Side-chain changes in a minibinder against OsmC

The binder covered a mostly helical surface of the osmotically inducible protein OsmC from Bdellovibrionales, where basic side chains lay beside a patch of methionine and proline.

Target sequence: MKTVTTHSLGTDYQETLKIGDFEILLDSEVETGGGDKGPTPHDLLTGALLGCKSMTMRMYAKRKGWDLTGLKLSANQIKVDRKHTRFEVQIQFPDHLDQEQKDRLIDISGRCPVHLSIVGQVDIEAKEAPVD

Starting binder, 92 residues: SEREILEEAIELIREAIEAIKNGDDEGAEELLVQAEEKLEQLRDDEEARELIREIDSLITRFEARRAFGIPVEGLIEDLEEFLEEVEEFAAS

Modelled complex:
């Protein structure tokens, strides 16, 4: 797995995420004082969940010989209360899949590593690092 | 026979767990797929269909961990639990 670092761009909210050789710009919405020049951190969390679900479903389908051409996922993150966040995920399946295949793919999507990490026990430690 | 098929699947799963412990991820995945193929021969049985459903999930989780660079050793406990379920079915 790659090391992830951030670098502020000197604006109120803009950050560059560096993930190996990749860069992703983060920002905030204009309504909250940002520039809306990139996704928010919550957008990336939702995107990571959807990407993981889609890739895991495709791995399963490839092994089963099921064609997922046309599969589309979307999601919203909903703050239910200060300790409860809900993700509502919608999956649009191609027409040639039967209901048993769709139900199986939904279940498999709940087995993806990002889903399991979010719903499991999470330990987060922040500590000072030495200056280079 | 049903019992012979289950005993073959059990041995394949045991070998897969040992392959994981020895760092042979590709060999372990192949053994798990072979175990699923054995269980598929029993798909007329409702309990066997649930076992097939479970090993499908475990193989997919194994593939995802490999693809995302996550250590597969984290699945050993889940595979050992699954092995016990197959052994219980074989004994019934």
């Amino acid at each position: 797995m790659k090391t992830v670092t951030t670098h502020s761009l000197g604006t109120d909210y803009q950050e560059t995420l560096k993930i190996g050789d990749f860069e992703i710009l983060l920002d905030s919405e204009v309504e909250t004082g940002g520039g809306d020049k990139g996704p928010t951190p919550h957008d990336l969390l939702t995107g990571a969940l959807l990407g993981c679900k889609s890739m895991t479903m495709r791995m399963y389908a490839k092994r089963k010989g099921w064609d997922l051409t046309g599969l589309k996922l979307s999601a919203n993150q909903i703050k239910v209360d200060r300790k409860h966040t809900r993700f509502e995920v919608q999956i649009q399946f191609p027409d040639h899949l039967d209901q048993e295949q769709k139900d199986r793919l939904i279940d498999i999507s709940g087995r993806c590593p990002v889903h399991l990490s979010i719903v499991g026990q999470v330990d987060i430690e922040a500590k000072e690092a030495p200056v280079d | 026979s049903e019992r012979e098929i289950l005993e073959e699947a059990i041995e394949l799963i045991r070998e897969a767990i040992e392959a994981i412990k020895n760092g042979d991820d590709e060999g372990a995945e192949e053994l798990l797929v072979q175990a699923e193929e054995k269980l598929e021969q029993l798909r007329d049985d409702e309990e066997a269909r649930e076992l097939i459903r479970e090993i499908d999930s475990l193989i997919t989780r194994f593939e995802a961990r490999r693809a995302f660079g996550i250590p597969v050793e984290g699945l050993i406990e889940d595979l050992e639990e699954f092995l016990e379920e197959v052994e219980e079915f074989a004994a019934s």

The binder's third helix supplied most contacts, assisted by its second helix and a loop. All structures and outcomes described here were computed, not measured. Each variant was built on and compared with the baseline, the best design up to that point.

Carrying D56E, the binder was predicted to attach more firmly, and this variant became the baseline. Like the aspartate, Glu56 in the third helix hydrogen-bonded to and packed against the target's Tyr60 and formed salt bridges with its Lys64 and Arg104. Several links were lost, including those from position 56 to the target's Arg63, so the longer acid may simply have reached its remaining partners more comfortably.

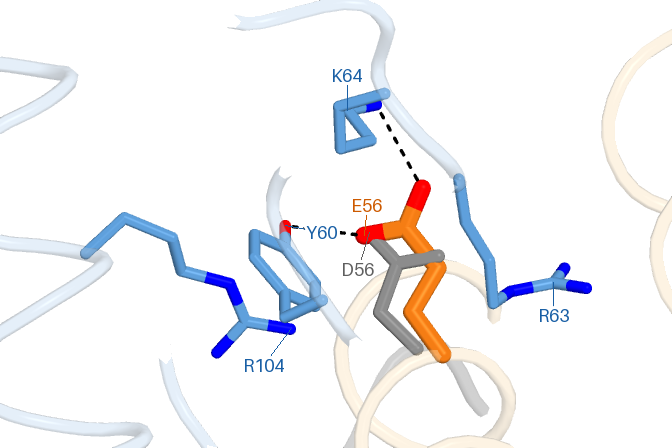
D56E, with the old side chain in gray, the new one in orange and the target's Tyr60, Arg63, Lys64 and Arg104 in blue. Each close-up shows one of several predicted models, with close polar atoms joined by dashes; the text counts only contacts that most of the models share.

F68L lowered predicted binding relative to the baseline. At the end of the third helix, Phe68 had rested against the target's Met55, Met59 and Pro113. Leucine retained only the proline, suggesting that it was too small to span this hydrophobic patch.

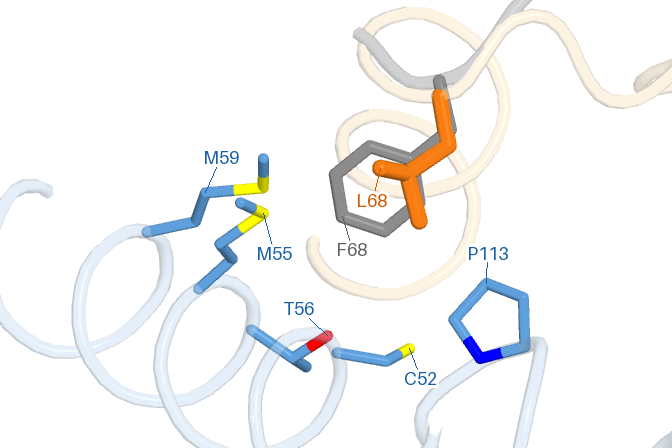
F68L beside the target's Met55, Met59 and Pro113.

Following F68I, the modelled complex was much less stable. Isoleucine also lost both methionines, and the binder's loop residue Ile70 no longer touched the target's Pro113. Branching near the backbone may have compounded the loss of the ring.

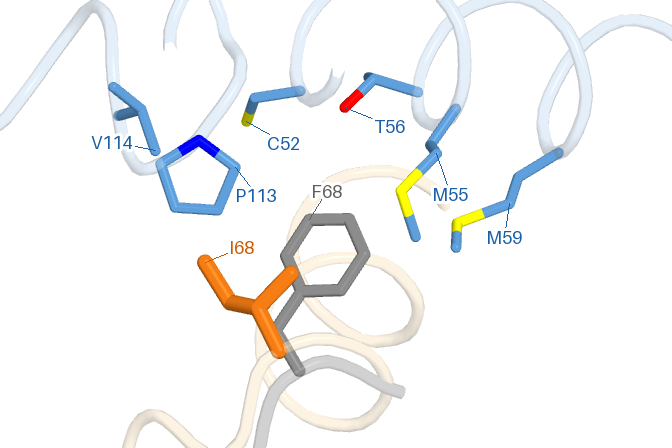
F68I near the target's Met55, Met59, Pro113 and Val114.

With R53K and E63A together, the binder was expected to hold less firmly. Lys53 kept a backbone hydrogen bond with the target's Arg104 but lost the arginine's packing there, while Ala63 gave up a marginal contact with the target's Arg63. Either third-helix mutation could have been responsible.

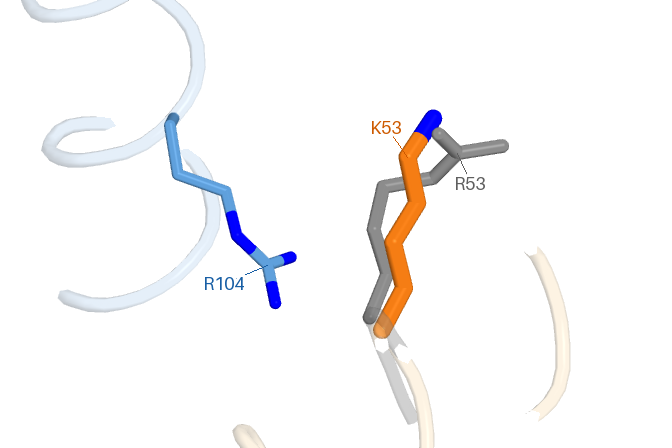
R53K next to the target's Arg104.

E63R sharply reduced predicted binding. The glutamate had only grazed the target's Met59 and Arg63, whereas the new arginine lay against that same Arg63, probably at the cost of charge repulsion. The binder's Arg53 also stopped packing against the target's Arg104.

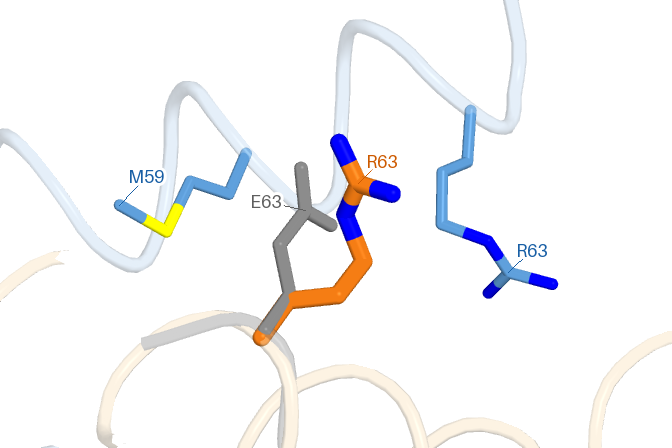
E63R with the target's Met59 and Arg63.

After E56D and A64S, the complex was computed to be less stable. Asp56 restored the starting design's links to the target's Arg63, and Ser64 touched the target's Pro113 as alanine had. Undoing the earlier gain could account for the decline, leaving the serine's effect unknown.

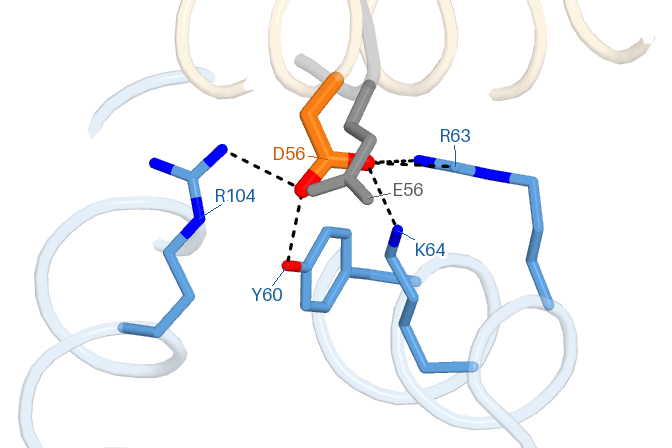
E56D among the target's Tyr60, Arg63, Lys64 and Arg104.

Carrying R53Y and T60Q, the binder was predicted to attach far less firmly. Arg53 had engaged the target's Arg104, and Thr60, midway along the third helix, had rested against the target's Tyr60. The variant could not be placed reliably on the target, so contacts offered no explanation.

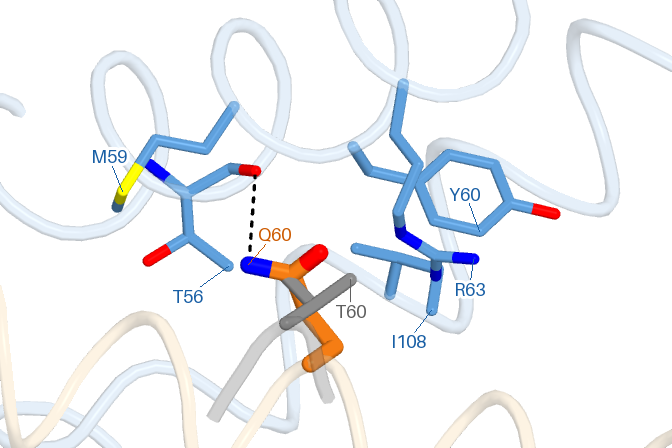
T60Q with the target's Thr56, Met59, Tyr60, Arg63 and Ile108.

S57E with I59V raised predicted binding, and both were carried forward. Ser57 had hydrogen-bonded to and packed against the target's Arg111; Glu57 kept the packing and formed salt bridges with both Arg104 and Arg111, despite the target's nearby Asp107. Val59 lay against the target's Arg63 as isoleucine had. Elsewhere, the binder's Glu40 paired with the target's Lys64, and its Glu56 and Thr60 gained hydrogen bonds with Arg63, although Thr60 left Tyr60. Better charge pairing was a plausible cause, but neither mutation was tested alone.

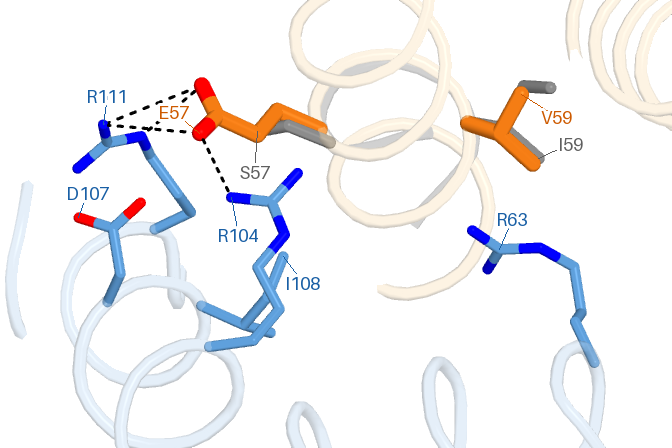
S57E and I59V facing the target's Arg63, Arg104, Asp107, Ile108 and Arg111.

Following E57Y, the modelled complex was less stable. Tyrosine hydrogen-bonded to the target's Asp107 and Arg111 and packed against these and Ile108, but both salt bridges disappeared, as did the contacts of the binder's Arg53 with the target's Arg104. Broader packing apparently could not replace the charge.

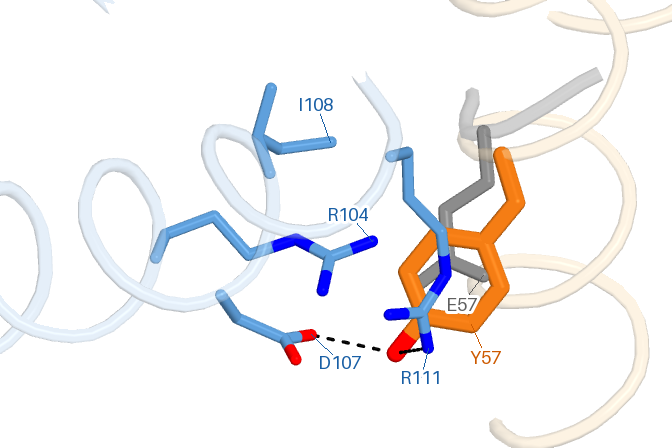
E57Y beside the target's Arg104, Asp107, Ile108 and Arg111.

With E63Q, the binder was expected to hold more firmly, and the mutation joined the baseline. Glu63 had by then been packing against the target's Arg63 and forming a salt bridge with it. Glutamine made a hydrogen bond instead, and the binder's Glu36 gained packing against that arginine. Since Glu36 already paired with it, a neutral partner may have suited it better than a second acid.

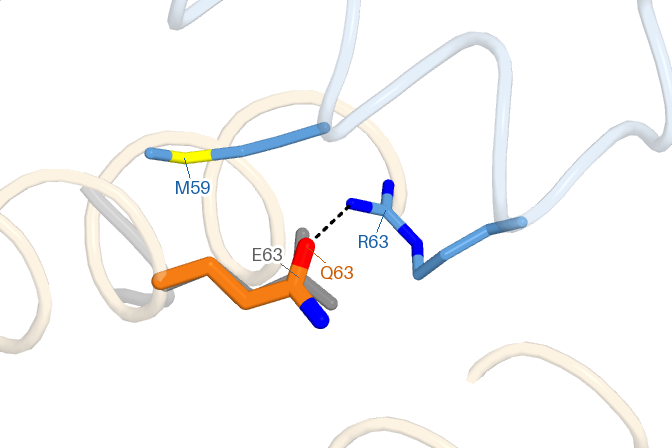
E63Q near the target's Met59 and Arg63.

R53Q combined with E56D lowered predicted binding greatly. Gln53 preserved its contacts with the target's Arg104 but lost a salt bridge with Asp107. The shorter Asp56 still paired with the target's Lys64 but no longer with Arg104. This agreed with the earlier preference for glutamate, though the variant alone could not separate the mutations.

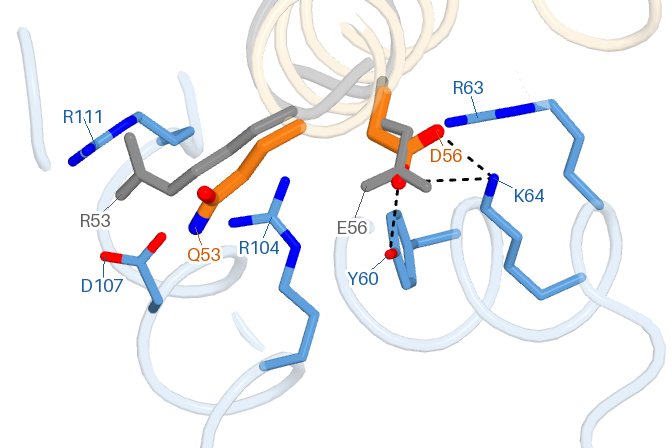
E56D and R53Q with the target's Tyr60, Arg63, Lys64, Arg104, Asp107 and Arg111.

After E40P, the computed stability of the complex was about the same, and the baseline was retained. Glu40, in the second helix, had formed a salt bridge with the target's Lys64, whereas proline made no steady contact. That bridge seemed dispensable, perhaps because the binder's Glu56 also served the lysine.

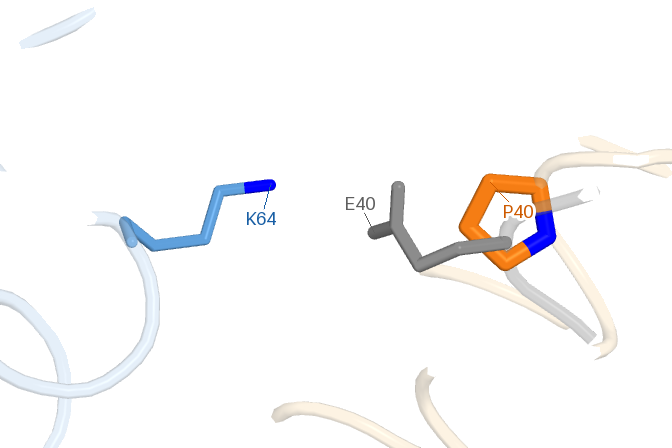
E40P opposite the target's Lys64.

Carrying E57W, the binder was predicted to attach less firmly. Tryptophan hydrogen-bonded to the target's Asp107 and packed against it and Arg111, but forfeited the glutamate's salt bridges. The binder's Arg53 also lost its links to the target's Arg104 and Asp107. As with tyrosine, a bulky ring appeared to remove useful charge and disturb a neighbor.

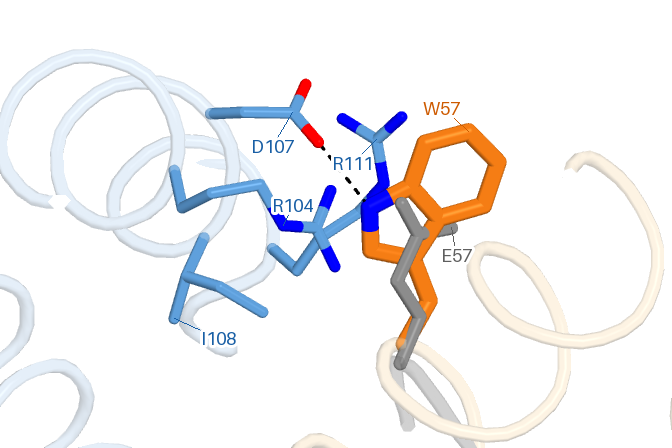
E57W among the target's Arg104, Asp107, Ile108 and Arg111.

E36D brought predicted binding far below the baseline. In the second helix, aspartate kept the salt bridge with the target's Arg63 but not the glutamate's packing. The binder's Gln63 lost its hydrogen bond to that arginine, and its Glu40 parted from the target's Lys64. The longer side chain may have held the arginine in place for other partners.

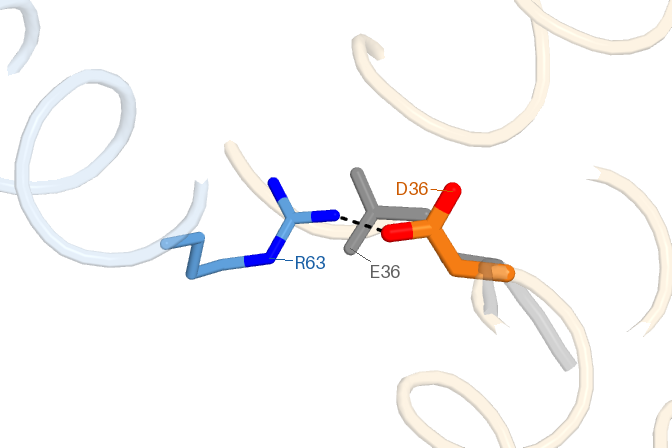
E36D facing the target's Arg63.

Following T60D, the modelled complex was much less stable. Thr60 had hydrogen-bonded to the target's Arg63, but the aspartate variant had no dependable binding arrangement, leaving the cause unresolved. Together with the earlier variant containing T60Q, this hinted that the position tolerated little change.

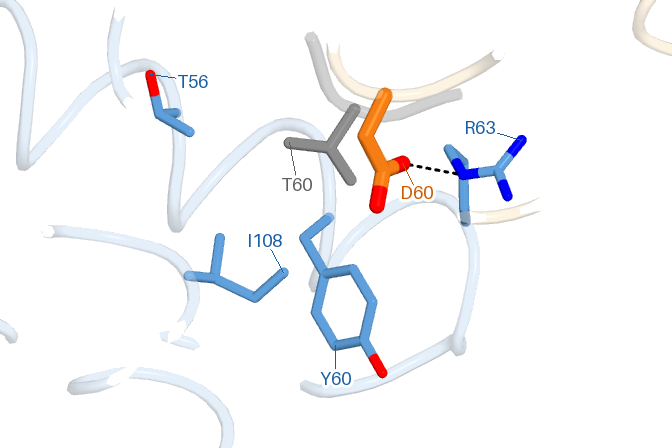
T60D with the target's Thr56, Tyr60, Arg63 and Ile108.

With R53Q alone, the binder was expected to hold about as firmly as the baseline, which stayed unchanged. Glutamine kept the backbone hydrogen bond and packing with the target's Arg104. It lost the salt bridge with the target's Asp107 but removed a positive charge near Arg104, effects that may have cancelled. The large decline with R53Q and E56D therefore probably arose from E56D, alone or through the combination.

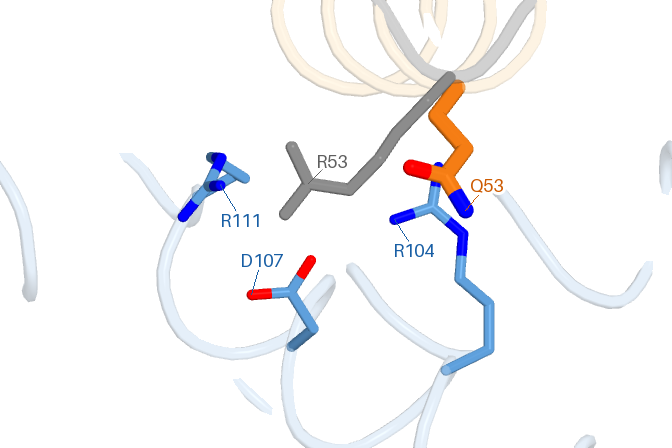
R53Q beside the target's Arg104, Asp107 and Arg111.

The best design carried D56E, S57E, I59V and E63Q. It was predicted to bind far better than the starting design, with a confidently modelled interface.

Final sequence: SEREILEEAIELIREAIEAIKNGDDEGAEELLVQAEEKLEQLRDDEEARELIREIEELVTRFQARRAFGIPVEGLIEDLEEFLEEVEEFAAS

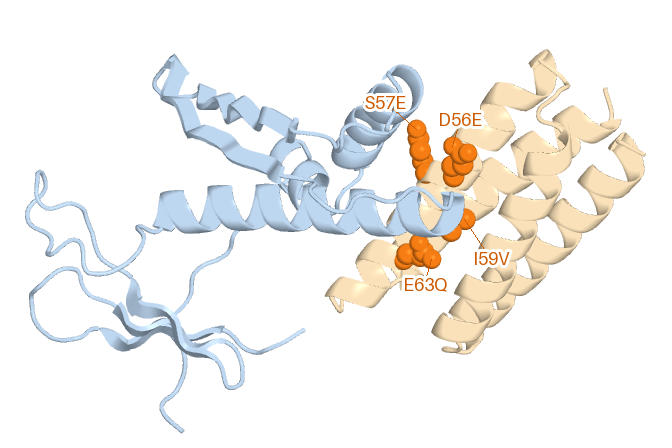
The whole final complex, with the target in pale blue, the binder in pale orange and side chains differing from the start as orange spheres.

Overall, the predictions favored glutamates facing this target's basic residues: at binder position 36 for Arg63, at 56 for Lys64, Arg104 and Tyr60, and at 57 for Arg104 and Arg111. Around the target's Arg63 they also favored neutral polar partners, glutamine at binder position 63 and threonine at 60. The hydrophobic patch of the target's Cys52, Met55, Met59 and Pro113 was best covered by the binder's Phe68, with Ala64 and Ile70 alongside on the proline. Binder position 53 accepted arginine or glutamine, both packing against the target's Arg104, and position 40 did not need its charge. The predictions argued against aspartate at binder positions 36, 56 and 60, bulky aromatics at 57, arginine at 63, and leucine or isoleucine at 68.